Q: The target is a VanZ-like domain-containing protein.

Target sequence: MSDTVWINQRQPQTLYISQFLLYFSAVISIFDQPPTGVFSNFVIRNGLLILIVFGSAGGAFGIANNKRLGYILGIVAAIAPFAIRFELARQIDIGFAIEWNIIGGMFDVALIAALVHPMSRNYQKIWFR

Starting minibinder: SETEQEIANLEGIYDSLTAKLDRLIDDAAKYGIEHDAFVQWKIKLLKKLIKKVKAKIKEKKAQLAAELAN

All structures and binding changes discussed here are computational predictions, not observations.

What do Lys48Glu and Leu49Val do in the binder's second helix?

A: They are predicted to weaken binding greatly. Val49 keeps leucine's partners, but Glu48 replaces a salt bridge to target Glu99 with a likely repulsion. Binder Lys52 also loses its bridge to target Asp93.

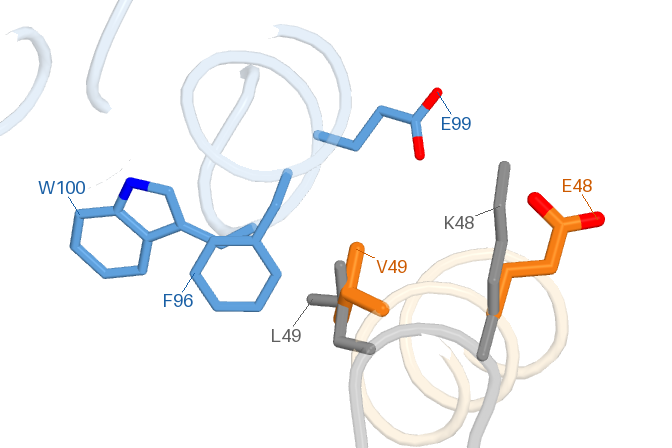
Leu49Val and Lys48Glu by target Phe96, Glu99 and Trp100, with old side chains gray, new ones orange and target residues blue. In every panel, a dashed line is a polar contact in that particular model; the text counts only contacts that most of the models share.

Q: What about Gln5His and Ile13Arg, in the first helix?

A: The calculation strongly disfavors them and finds no reliable pose. Ile13 rests against target Val38, a nonpolar contact that probably suits charged arginine poorly.

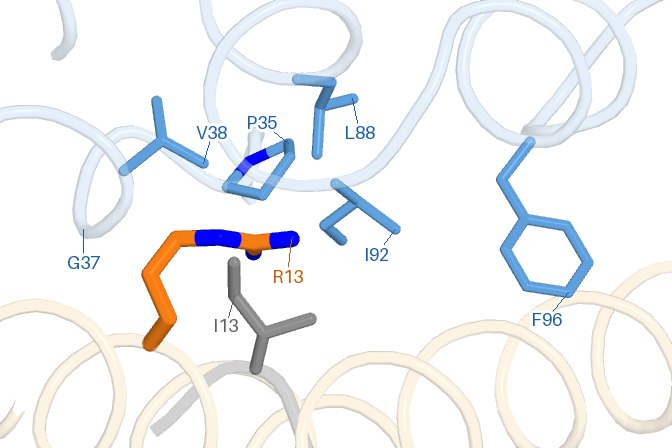
Ile13Arg near target Val38, Ile92 and Phe96.

Q: And Gly12Gln with Ile50Met, one in each helix?

A: This candidate is predicted to bind better and becomes the best design so far. Gln12 reaches target Gly37, where glycine had no stable partner. Binder Ile13 gains target Gly37 and Ile92, and binder Ser16 meets target Pro35. Position 50 stays out of steady contact, so Gln12 seems the likelier contributor, though neither edit is tested alone.

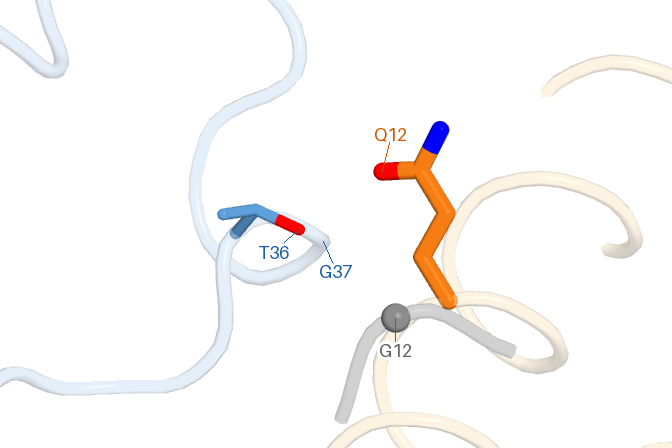
Gly12Gln beside target Thr36 and Gly37.

Q: With those carried forward, how do Asn9Trp and Leu49Lys fare?

A: Predicted binding is much worse, with no dependable pose. Tryptophan may crowd target Gly37, where Asn9 sits, while lysine puts a charge where Leu49 meets target Phe96.

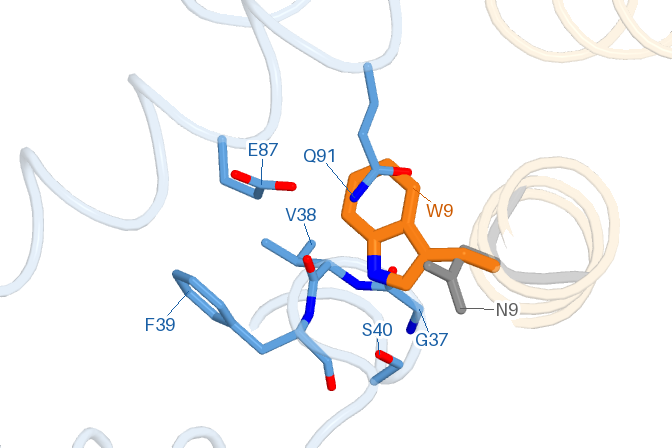
Asn9Trp overlaid on the earlier pose, near target Gly37, Val38 and Ser40.

Q: What happens with Leu45His and Lys48Arg?

A: They are predicted to weaken binding. His45 adds a hydrogen bond to the backbone of target Glu99, and Arg48 retains the salt bridge. However, binder Lys52 switches from target Asp93 to Glu99, and binder Ile13 loses target Ile92, which may outweigh the gain.

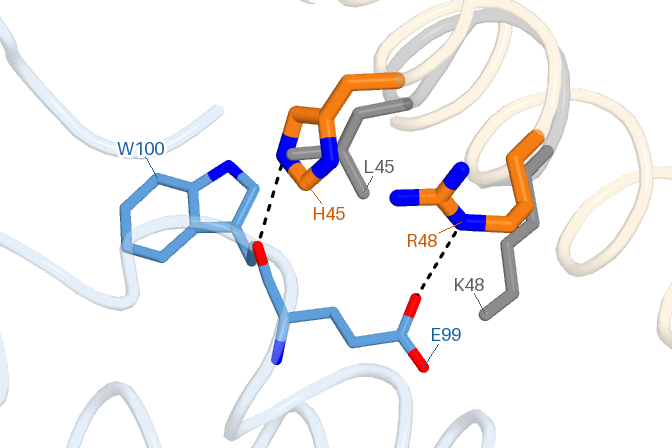
Leu45His and Lys48Arg by target Glu99 and Trp100.

Q: How about Ser16Phe and Leu49Phe?

A: The calculation disfavors the pair. Both rings keep the old partners and reach target Trp100, but binder Leu10 loses target Ile92. The contacts, mostly gains, do not readily explain the result.

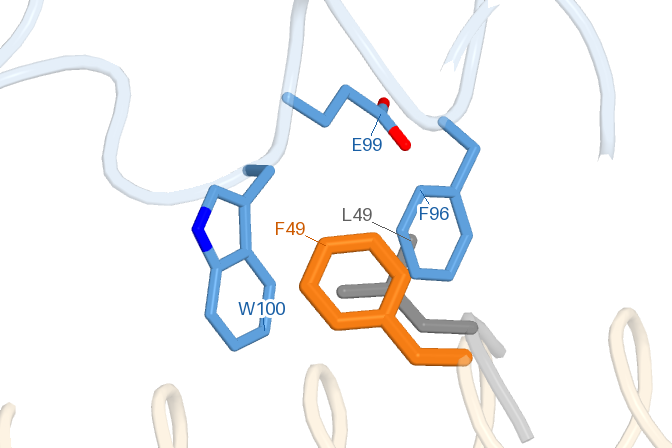
Leu49Phe with target Phe96, Glu99 and Trp100.

Q: What do Ile13Ala, Leu45Phe and Lys48Arg do together?

A: They are predicted to weaken binding sharply, leaving the pose uncertain. In the best design so far, Ile13 nestles among target Pro35, Gly37, Val38 and Ile92. Alanine is probably too small to fill that space, though the two edits facing target Glu99 may also matter.

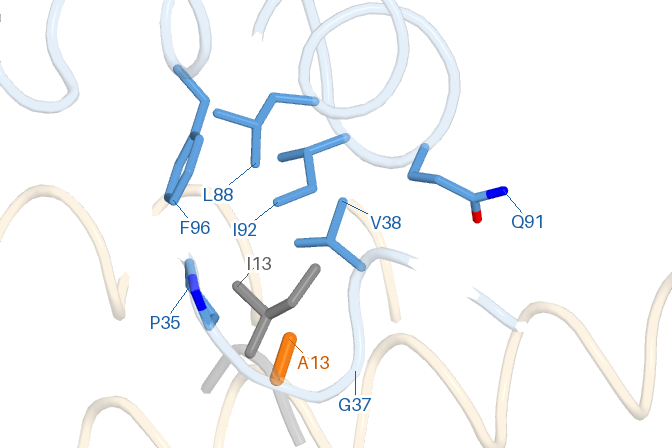
Ile13Ala among target Pro35, Gly37, Val38 and Ile92.

Q: And Ile13Val, Leu17Phe and Lys20Glu, along the first helix?

A: This candidate is predicted to bind far worse. The shorter Val13 only grazes target Gly37 and Val38, while Phe17 keeps leucine's partners, target Phe96 and Trp100. Glu20 puts a negative charge beside target Asp32, where lysine made a salt bridge. Lost packing and repulsion plausibly add up.

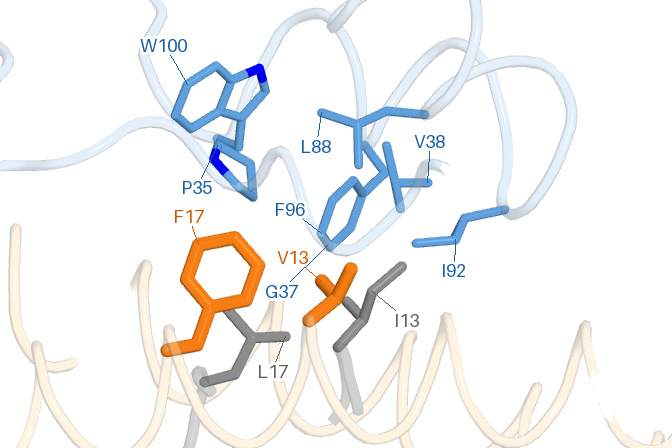
Ile13Val and Leu17Phe near target Val38, Ile92, Phe96 and Trp100.

Q: What about Lys48Phe and Lys52Tyr?

A: They are heavily disfavored by the calculation, and no clear binding mode emerges. Neither uncharged ring can replace the lysines' salt bridges to target Glu99 and Asp93, a likely reason.

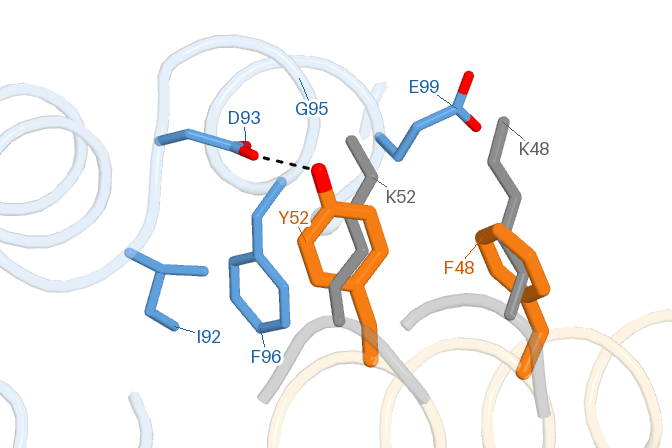
Lys52Tyr and Lys48Phe by target Asp93, Phe96 and Glu99.

Q: How do Leu10Ser, Leu45Asn and Leu49Trp compare?

A: Predicted binding weakens greatly, without a trustworthy pose. Small polar residues replace leucines lying against target Ile92 and Glu99, probably sacrificing packing, and tryptophan may be too bulky beside target Phe96.

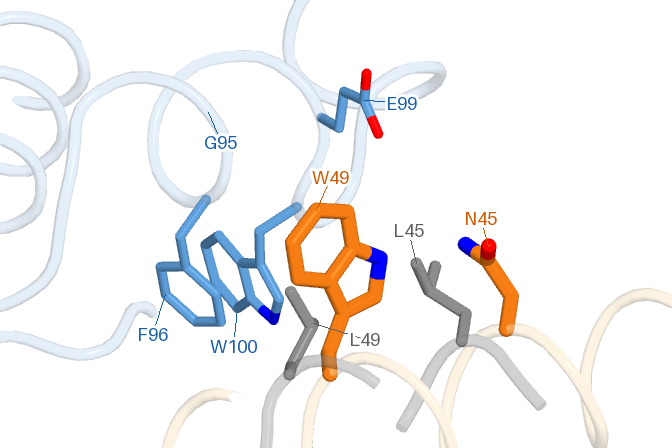
Leu49Trp and Leu45Asn near target Phe96, Glu99 and Trp100.

Q: And Leu45Tyr with Lys48Val?

A: The pair is predicted to bind much worse, and its placement is unresolved. Both original residues meet target Glu99, and valine has no charge to pair with it, which may account for part of the loss.

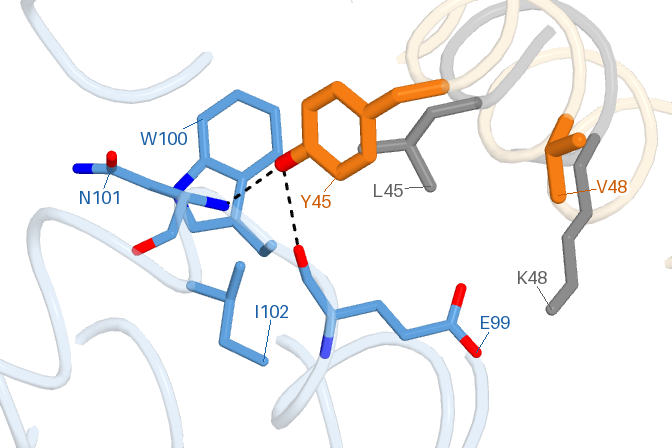
Leu45Tyr and Lys48Val beside target Glu99 and Ile102.

Q: What comes of Gln5Tyr and Ile13Lys?

A: The calculation strongly disfavors them and settles on no firm pose. Gln5 only brushes target Ser40, so suspicion falls on placing a charge in binder Ile13's nonpolar niche, as with arginine.

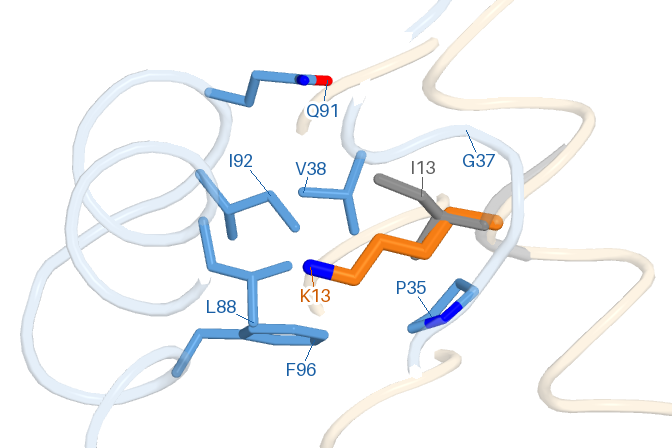
Ile13Lys overlaid on the earlier pose, among target Pro35, Val38 and Ile92.

Q: What about Ile13Val with Lys52Ile?

A: Binding is predicted to be far weaker. Val13 again barely reaches the target. Ile52 still lies against target Phe96 but cannot form the bridge to Asp93, so both edits remove something potentially useful.

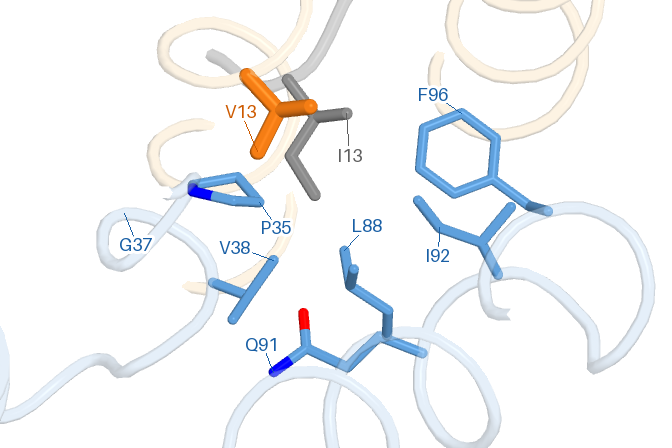
Ile13Val near target Gly37, Val38 and Phe96.

Q: And Leu10Phe with Lys52Met?

A: This candidate is predicted to bind far worse, with no convincing pose. Methionine resembles lysine in shape but lacks its charge for target Asp93, and phenylalanine may fit against target Ile92 less well than leucine.

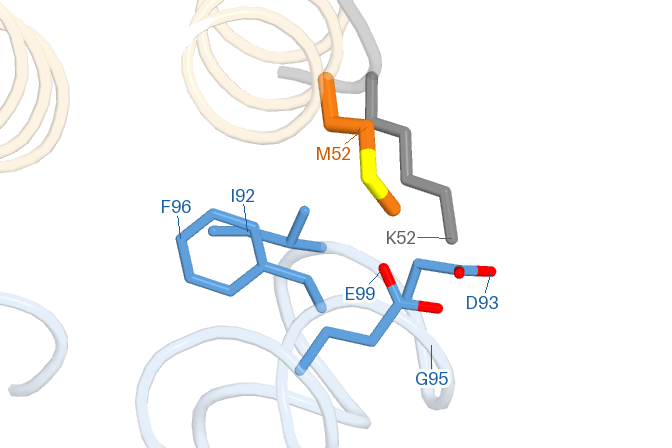
Lys52Met beside target Asp93 and Phe96.

Q: How do Ala8Glu, in the first helix, and Lys42Gln and Ala55Lys, in the second, fare?

A: They are predicted to strengthen binding greatly, making this the best design so far. None of these positions steadily touches the target before or after, and binder Leu17 loses target Trp100, so the contacts do not explain the gain. Altered surface charge or helix stability is only a possibility.

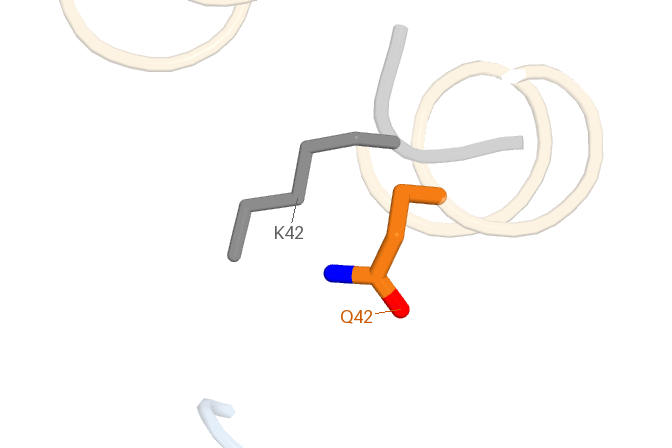
Lys42Gln, with no target residue close enough to draw.

Q: Building on that candidate, what do Leu45Arg and Lys48Ile do?

A: The calculation disfavors them by a wide margin. Arg45 trades leucine's packing for hydrogen bonds to the backbone of target Glu99 and Trp100, while Ile48 has no lasting contact. The new bonds apparently cannot compensate for the lost packing and salt bridge.

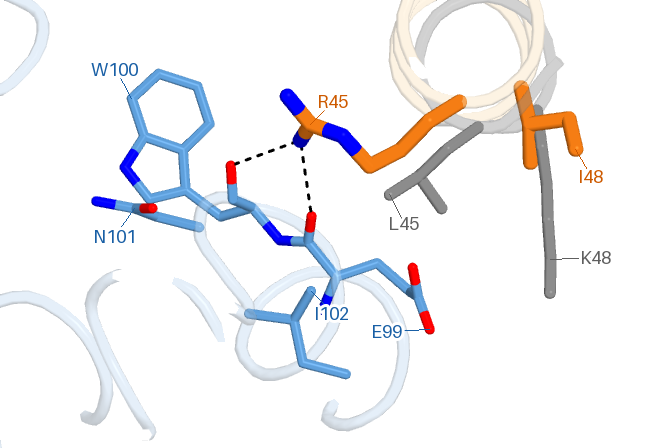
Leu45Arg and Lys48Ile by target Glu99 and Trp100.

Q: What about Leu10Pro and Gln12Gly, plus His35Asp in the binder's loop?

A: Much weaker binding is predicted, and the pose is uncertain. Proline and glycine both tend to destabilize helices. They also remove side chains that engage the target: Leu10 touches its Ile92, and Gln12 hydrogen-bonds to its Thr36 and Gly37 backbone. Binder His35 has no steady target contact to lose.

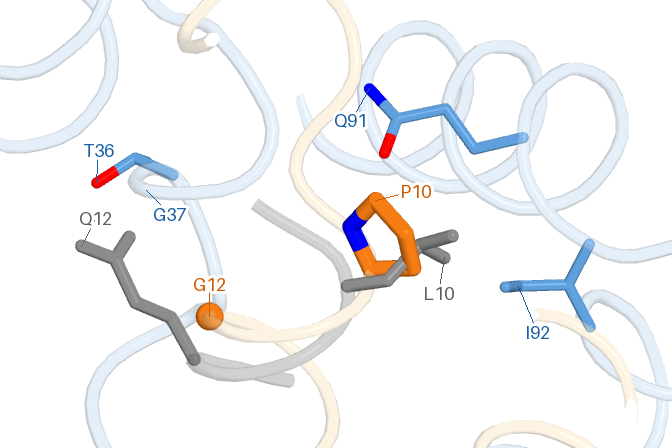
Gln12Gly and Leu10Pro near target Thr36, Gly37 and Ile92.

Q: And Asn9Gln with Leu10His?

A: This candidate is predicted to bind worse. Gln9 adds a hydrogen bond to the backbone of target Gly37, and His10 touches target Gln91 as well as Ile92. Yet binder Ile13 loses target Val38 and Ile92, suggesting that the polar gains cost more valuable nonpolar packing.

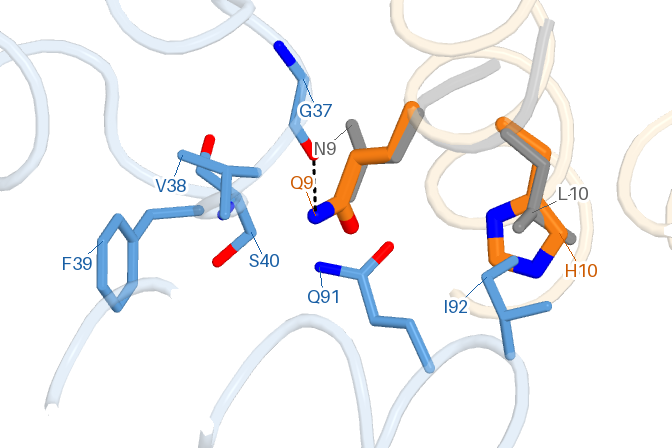
Asn9Gln and Leu10His by target Gly37, Ser40, Gln91 and Ile92.

Q: Which design is best overall?

A: The one carrying Gly12Gln, Ile50Met, Ala8Glu, Lys42Gln and Ala55Lys. It is predicted to bind far better than the start, with a confidently modelled interface.

Its sequence: SETEQEIENLEQIYDSLTAKLDRLIDDAAKYGIEHDAFVQWQIKLLKKLMKKVKKKIKEKKAQLAAELAN

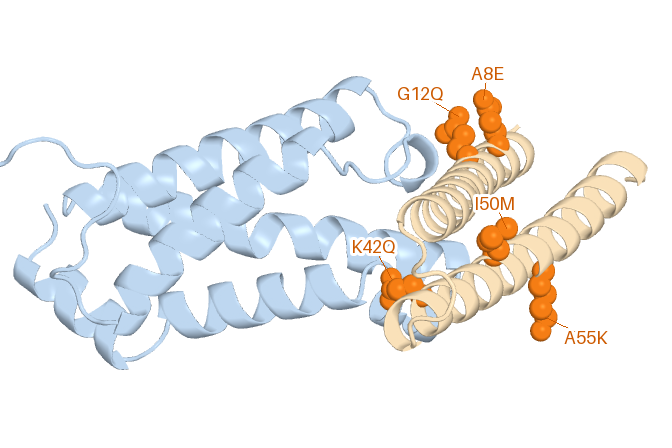
The final complex, with the target pale blue, the binder pale orange and side chains differing from the start as orange spheres.

Q: What does this target want from a binder?

A: The predictions favor a nonpolar center flanked by positive charges. Binder Ile13 fills the space among target Pro35, Gly37, Val38 and Ile92. Binder Leu10 covers target Ile92, binder Leu17, Leu49 and Val53 gather around target Phe96, and binder Trp41 and Leu45 meet target Ile102 and Glu99. Binder Lys20, Lys48 and Lys52 pair with target Asp32, Glu99 and Asp93, respectively, while glutamine at position 12 supplies hydrogen bonds to target Thr36 and Gly37.

The calculation disfavors candidates that shrink or charge position 13, neutralize or reverse those lysines, or swap the interface leucines for aromatic or polar residues, even when contacts are added. Positions outside the interface are worth exploring. Because the edits come in groups, each single-position preference remains an inference, but the predictions consistently favor keeping the aliphatic packing and salt bridges intact.